Scientist: The target is 2-oxoglutarate ferredoxin oxidoreductase subunit delta from Acidobacteriota: MTGEDRKINEEALKRRKKPSKVHHRVHVYENLCKGCGICVAVCPTGTLQLVNNKYSVYGVVAKVDAEEYCIGCKTCEMRCPDFAIRIDEEETNE

The starting antibody Fv, numbered sequentially along each chain, is: VH: EVQLLESGGGLVRPGGSLRLSCAASEFTIGDYDMVWVRQAPGKGLEWVSAIERGSDDTYYADSVKSRFTISRDNSKNTLYLQMNSLRAEDTAVYYCARGNRRFRFTFALWGRGTLVTVSS VL: QSVLTQPPSVSAAPGQKVAVSCSGSSSNIRYYIVSWYQQLPGTAPKLLIYDNDERPSGIPDRFSGSKSGTSATLGITGLQTGDEADYYCGTKDRLSYSVVFGGGTRLTVL

Modelled complex:
């Protein structure tokens, strides 16, 4: 624990239905993220949360909470003002 | 074959140290979330520590925090658990397990375990 | 003790069915996928159910999983003596940022 825990965005969690059938990798580049929370608010499946981060000058960064729910819509990527998020479709490997 | 093999367990006195190894075969250990899970004699499974794929962020159960350190060496394809300040309650079989790439923190691949006994 | 609560034991006769419950919270089961593990005596755990209700290859369809609210259930039908084992539920817990396990349920086939 790094002091008081950041309050979880419960509304984001409530958007979760069933994990996606197609796997997507969700990358957050924490060194670019300013912790604005737009990505958490816009994600239709509640994949992201804000967390405390002592190495961020802003104290808070976005973090992947449950990648398995990502549907690949890229809304978080398009809406991030800091270009800190990238969504990739992971190829099936044997 | 795809497998995990733990080693490094043994008998150690309270306050002592031990380093466990988990050698991965036929897959790249850095591509997966990895965990240590322990099981005291006659008891259930207890998560001990995790290291995330990609970021290498590490996490620890409160019972071991500050005493244990998880790490991996990709050049040796090996996961480690450094255990310091050991206590009797750390006595257990220690398993390493590999996470699933699609369903994170779901573990289909487990090692056989290595026994750590902490006794005077 | 355990963040996820399971009954310590369940039992039923061969050929019968049994359900193993796993009770959690909104920090885990409600919003994260649940897995089930079988541990036969003297062996490492084996993944039995993943993604709440899916079976890995090689697991017979008499094993099933379900989840409702903050609880998950493992169902076993057509019980065989080889099913005597300890069963654990597991899921991610937001507070620990990693996996947590139930306390385990010992199945006895009478």
């Amino acid at each position: 624990m790094t002091g008081e825990d950041r309050k979880i965005n419960e509304e984001a969690l409530k958007r979760r239905k069933k994990p996606s059938k197609v796997h997507h990798r969700v990358h957050v580049y924490e060194n670019l993220c300013k912790g604005c929370g737009i990505c958490v608010a816009v994600c239709p499946t509640g994949t992201l949360q804000l967390v405390n981060n002592k190495y961020s000058v802003y104290g808070v960064v976005a973090k992947v909470d449950a990648e398995e729910y990502c549907i690949g819509c890229k809304t978080c990527e398009m809406r991030c003002p800091d270009f800190a998020i990238r969504i990739d479709e992971e190829e099936t490997n044997e | 074959e795809v497998q995990l093999l733990e080693s490094g367990g043994g008998l150690v006195r309270p306050g002592g140290s031990l380093r466990l190894s988990c050698a991965a075969s036929e897959f790249t250990i850095g591509d997966y979330d990895m965990v240590w899970v322990r099981q005291a004699p006659g008891k259930g499974l207890e998560w001990v520590s995790a290291i995330e794929r990609g970021s290498d962020d590490t996490y620890y159960a409160d019972s071991v925090k500050s005493r244990f350190t998880i790490s991996r060496d990709n050049s040796k394809n090996t996961l480690y658990l450094q255990m310091n300040s050991l206590r009797a309650e750390d006595t257990a079989v220690y398993y390493c397990a590999r996470g699933n790439r699609r369903f994170r923190f779901t573990f289909a691949l487990w090692g056989r375990g290595t026994l750590v006994t902490v006794s005077s | 003790q355990s963040v996820l609560t399971q009954p310590p034991s369940v039992s039923a006769a061969p050929g019968q069915k049994v359900a193993v419950s796993c009770s959690g919270s909104s920090s885990n089961i409600r919003y994260y996928i649940v897995s089930w593990y079988q541990q036969l005596p003297g062996t490492a755990p084996k993944l039995l159910i993943y993604d709440n209700d899916e079976r890995p290859s090689g697991i017979p369809d008499r094993f099933s999983g379900s989840k409702s609210g903050t609880s998950a259930t493992l169902g076993i039908t057509g019980l065989q003596t080889g099913d005597e084992a300890d069963y654990y539920c597991g899921t991610k817990d937001r507070l620990s940022y990693s996996v947590v396990f139930g306390g385990g349920t010992r199945l006895t086939v009478l």

Colleague: All structures and binding outcomes here are computed predictions, not measurements.

Scientist: The first step is heavy-chain R53F + light-chain I33K. Arg53 forms a salt bridge with target Glu67 near Arg25, while Ile33 grazes target Pro19, Glu68 and Tyr69. What happens?

Colleague: Predicted binding is greatly reduced, and no reliable pose emerges. Losing the salt bridge or adding a charge at the interface could be responsible.

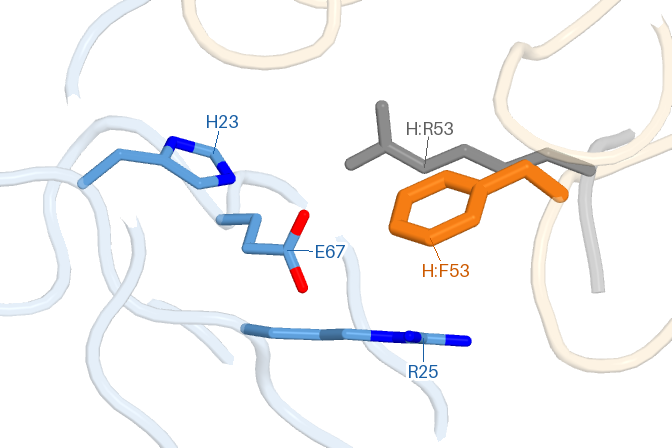
Heavy-chain R53F is shown with the old side chain gray, the new one orange, and target His23, Arg25 and Glu67 blue. Throughout, dashed lines are the polar contacts of just the one model drawn; a bond that most other predictions lack is treated as absent in the text.

Scientist: What about light-chain R94I + L95N? Arg94 rests against target Ile8, and Leu95 has no stable contact.

Colleague: Predicted binding is essentially unchanged, so the start remains the running best. Ile94 meets target Ile8, Leu13 and Gln49, and its backbone hydrogen-bonds to Arg6. Asn95 brushes target Ile8. The charge at 94 seems dispensable.

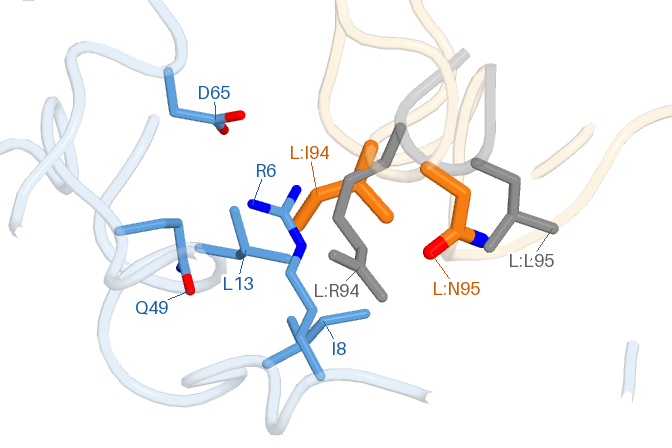
Light-chain R94I + L95N appears with target Arg6, Ile8, Leu13 and Gln49.

Scientist: Next is light-chain Y31W + Y32D. Tyr31 lies against target Leu13 and Lys14, its backbone bonding to Arg16, and Tyr32 hydrogen-bonds to target Asp65.

Colleague: This is predicted to be very harmful, leaving the binder's placement uncertain. Asp32 may repel target Asp65, or the tryptophan may be too bulky.

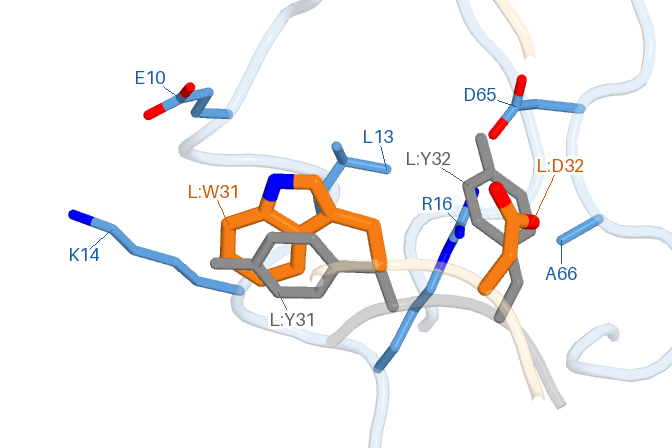
Light-chain Y31W + Y32D is drawn with target Leu13, Lys14, Arg16 and Asp65.

Scientist: And heavy-chain N100I + light-chain Y97D? Asn100 has no stable contact, and Tyr97 only skims target Val51.

Colleague: Predicted binding is greatly improved, making this the running best. Ile100 stays off the target, but Asp97 forms a salt bridge with target Lys63. Heavy-chain Glu52 and Arg53 now pair with target Arg25 and Glu90, respectively. Better charge matching is a plausible reason, though neither mutation is tested alone.

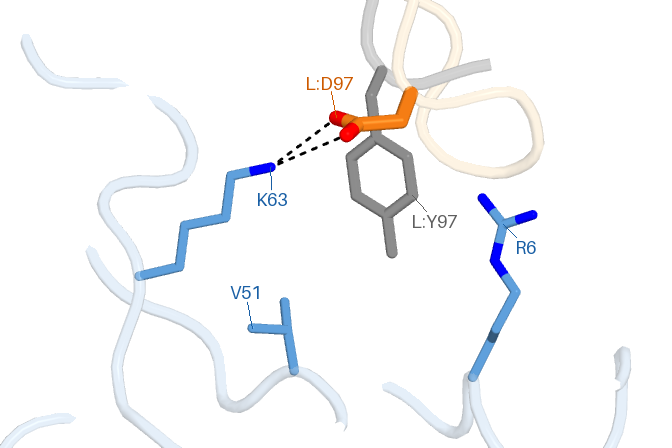
Light-chain Y97D is shown with target Arg6, Val51 and Lys63.

Scientist: On that design, how does heavy-chain G54D + light-chain R94F fare? Gly54 makes no lasting contact, and Arg94 touches target Ile8.

Colleague: It is predicted to bind much worse. The pose shifts, with Asp54 grazing target Arg25 and Phe94 leaning on target Leu13. The heavy-chain salt bridges just gained are lost, which may explain the drop.

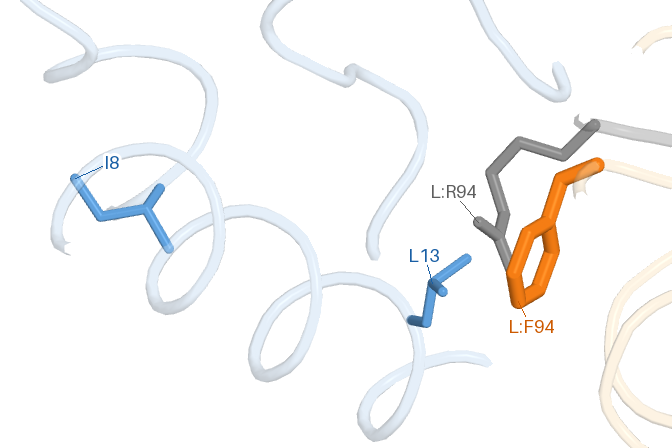
Light-chain R94F appears beside target Ile8 and Leu13.

Scientist: Then comes light-chain D51E + S96T. Asp51 sits against target Pro19, while Ser96 has no regular partner.

Colleague: The predicted effect is negative. Glu51 keeps target Pro19 and hydrogen-bonds to His23, while Thr96 remains unengaged. Heavy-chain Arg53 and Arg101 lose their bonds to that histidine, so the longer acid may be competing with them.

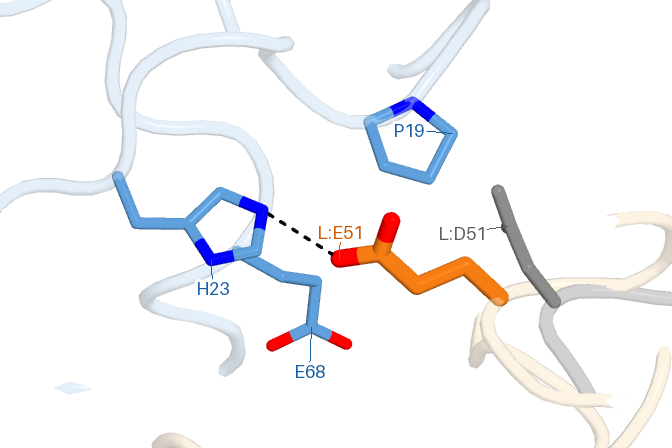
Light-chain D51E is drawn with target Pro19, His23 and Glu68.

Scientist: What of light-chain K92R + R94P? Lys92 holds target Asp65 by a salt bridge and a hydrogen bond to its backbone, and Arg94 contacts target Ile8.

Colleague: The pair is predicted to be harmless but brings no gain, so it is not kept. Arg92 retains only the hydrogen bond, and Pro94 still touches target Ile8. Those contacts may be enough.

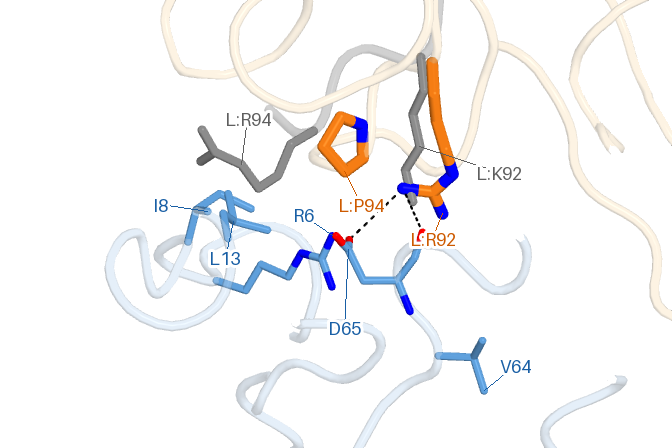
Light-chain K92R + R94P is shown with target Ile8 and Asp65.

Scientist: Take light-chain K92S + D97N, where Lys92 pairs with target Asp65 and Asp97 with target Lys63.

Colleague: That is predicted to diminish binding. Ser92 makes no stable contact, and Asn97 turns to target Met1 and the backbone of Thr2. Removing two complementary charges is the likely cost.

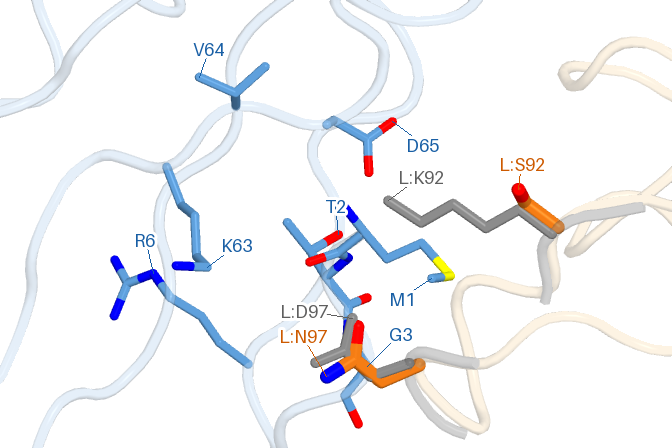
Light-chain K92S + D97N appears with target Met1, Thr2, Lys63 and Asp65.

Scientist: How about light-chain Y32I + L95E? Tyr32 lies against target Asp65 and hydrogen-bonds to it, while Leu95 is unengaged.

Colleague: Predicted binding is sharply reduced, with no dependable pose. Isoleucine cannot replace the hydroxyl's bond, consistent with the earlier loss of this tyrosine, but Glu95 could also contribute.

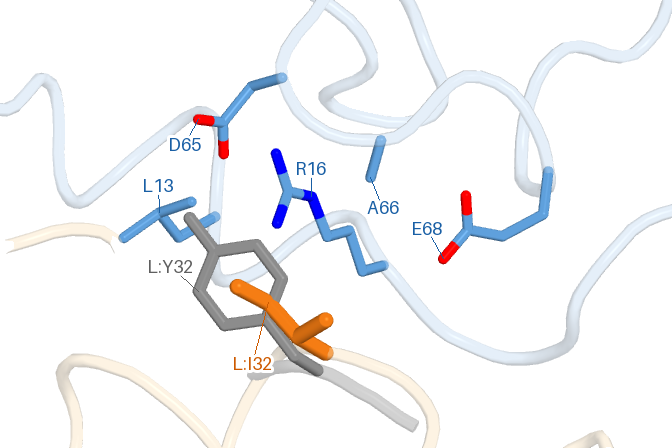
Light-chain Y32I is drawn with target Arg16, Asp65 and Glu68.

Scientist: The next step is heavy-chain G99S + light-chain Y31L. Gly99 has no stable contact. In the running best, Tyr31 covers target Glu10, Leu13 and Lys14 and hydrogen-bonds to Glu10.

Colleague: This variant is predicted to bind worse. Ser99 adds no contact. Leu31 touches target Ile8 and Leu13 and keeps the backbone bond to Arg16, but gives up Glu10 and Lys14. Light-chain Lys92 also loses its salt bridge. This target helix may prefer a ring bearing a hydroxyl.

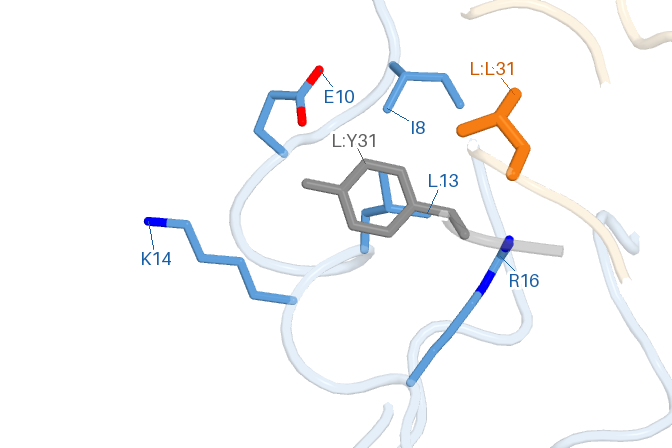
Light-chain Y31L is shown with target Ile8, Glu10, Leu13, Lys14 and Arg16.

Scientist: And heavy-chain R53E + light-chain D51I? Arg53 bonds to target His23 and Glu90 while pressing against the like-charged Arg25. Asp51 touches target Pro19.

Colleague: Predicted binding is about unchanged, and the running best stands. In a shifted pose, Glu53 forms a salt bridge with target Arg25, and Ile51 still meets target Pro19. Turning repulsion into attraction may offset the lost bonds.

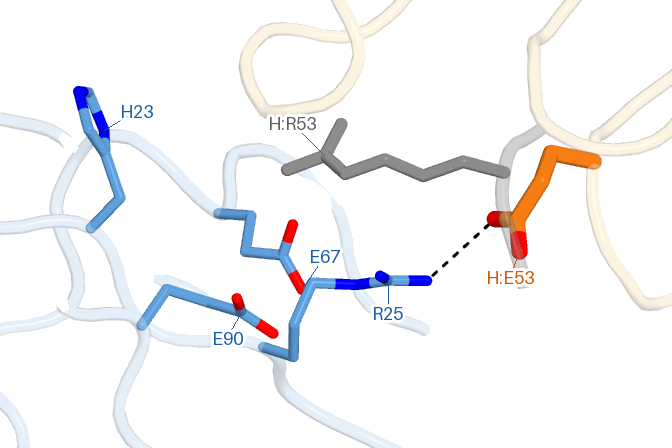
Heavy-chain R53E appears with target His23, Arg25, Glu67 and Glu90.

Scientist: What does heavy-chain R53P + light-chain D97E do? Arg53 has those same partners, and Asp97 pairs with target Lys63.

Colleague: It is predicted to be harmful. Glu97 preserves the salt bridge, whereas Pro53 merely brushes target Arg25. That points toward the proline, though the longer acid may also fit less well.

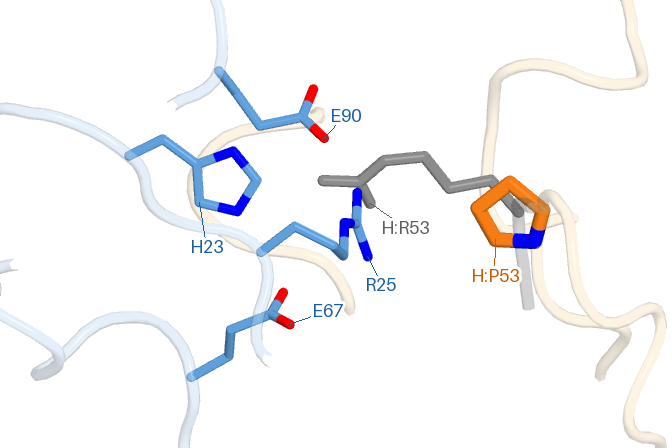
Heavy-chain R53P is drawn with target His23, Arg25, Glu67 and Glu90.

Scientist: Now consider heavy-chain F103L + light-chain R94I. Phe103 rests on target Pro19 and Glu68, and Arg94 on target Ile8.

Colleague: Predicted binding is reduced. Ile94 keeps target Ile8 and adds Arg6 and Gln49, but Leu103 loses target Pro19, and heavy-chain hydrogen bonds to target Ser20 and His23 disappear. Since R94I seems tolerated in an earlier pairing, the missing ring is the likelier cause.

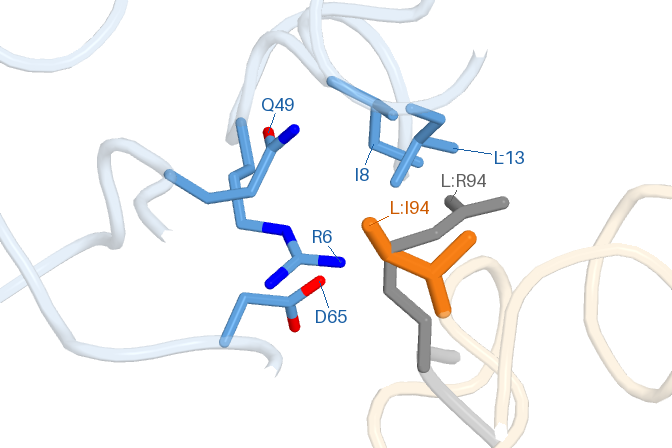
Light-chain R94I is shown with target Arg6, Ile8 and Gln49.

Scientist: What about heavy-chain R53G + light-chain K92G? Arg53 engages target His23, Arg25 and Glu90, and Lys92 holds target Asp65.

Colleague: The predicted effect is strongly negative, and the binder cannot be placed with confidence. The glycines probably remove anchors from both chains and may loosen the loops.

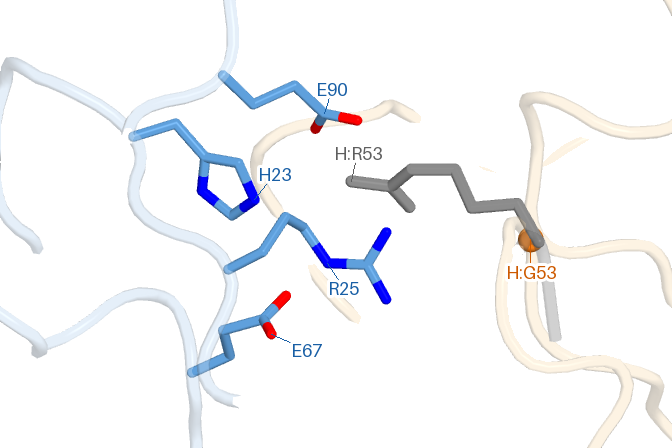
Heavy-chain R53G is laid onto the earlier design's pose, with target His23, Arg25, Glu67 and Glu90.

Scientist: Next is heavy-chain F105H + light-chain L95N. Neither original residue touches the target consistently.

Colleague: This is predicted to boost binding, and it becomes the running best. Neither new residue makes a stable contact either, so the contacts do not explain the gain.

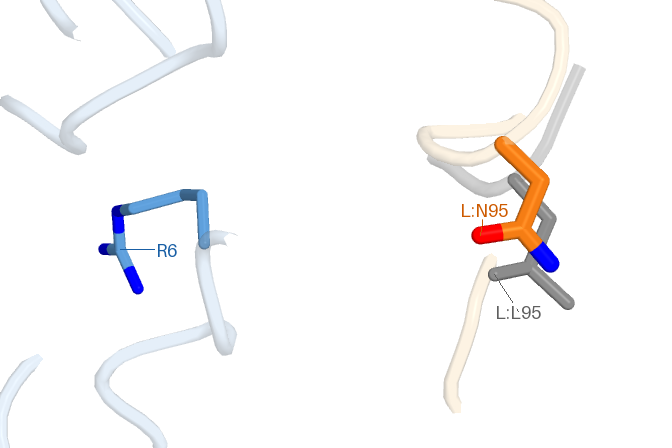
Light-chain L95N appears with target Arg6.

Scientist: From there, what about heavy-chain R104N + light-chain Y31N? Arg104 pairs with target Glu67 near Arg25, and Tyr31 engages target Glu10, Leu13, Lys14 and Arg16.

Colleague: It is predicted to bind worse. The pose shifts, Asn104 loses touch with the target, and Asn31 retains only target Leu13 and Arg16. Both the lost salt bridge and thinner coverage of the helix may matter.

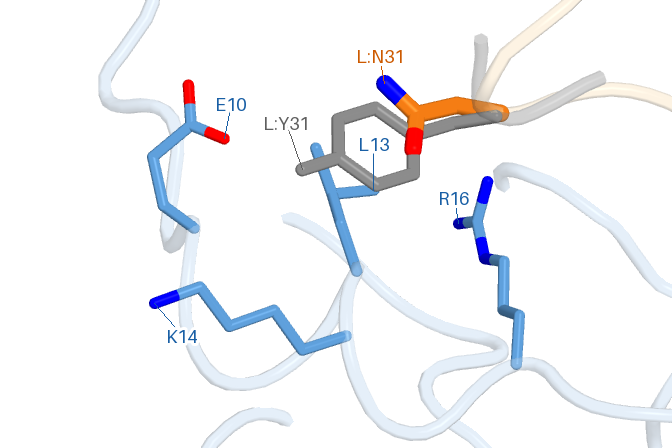
Light-chain Y31N is drawn with target Glu10, Leu13, Lys14 and Arg16.

Scientist: Which design is best overall?

Colleague: The one carrying heavy-chain N100I + F105H and light-chain L95N + Y97D, which is predicted to bind far better than the start: VH: EVQLLESGGGLVRPGGSLRLSCAASEFTIGDYDMVWVRQAPGKGLEWVSAIERGSDDTYYADSVKSRFTISRDNSKNTLYLQMNSLRAEDTAVYYCARGIRRFRHTFALWGRGTLVTVSS VL: QSVLTQPPSVSAAPGQKVAVSCSGSSSNIRYYIVSWYQQLPGTAPKLLIYDNDERPSGIPDRFSGSKSGTSATLGITGLQTGDEADYYCGTKDRNSDSVVFGGGTRLTVL

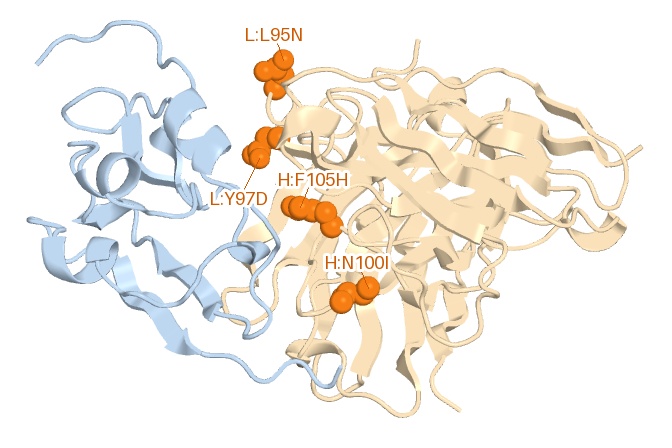
The final complex shows the target pale blue, the binder pale orange, and side chains differing from the start as orange spheres.

Scientist: So what does this target want from a binder?

Colleague: The predictions favor matched charges supported by aromatic rings, although paired mutations leave individual roles uncertain. On the light-chain side, that means Tyr31 on the target helix at Glu10, Leu13 and Lys14, Tyr32 and a long basic residue at 92 against target Asp65, and Asp97 facing target Lys63. Position 94 appears more forgiving, accepting isoleucine or proline beside target Ile8.

On the heavy-chain side, they favor Glu52 facing target Arg25, Arg53 and Arg101 at target His23 and Glu90, Arg102 along target Ser20 and His23, Phe103 on target Pro19, and Arg104 facing target Glu67. Glutamate also seems workable at 53, where it finds its own charged partner. The predictions disfavor replacing those aromatic rings or putting uncharged residues at heavy-chain 53 and 104 or light-chain 92 and 97.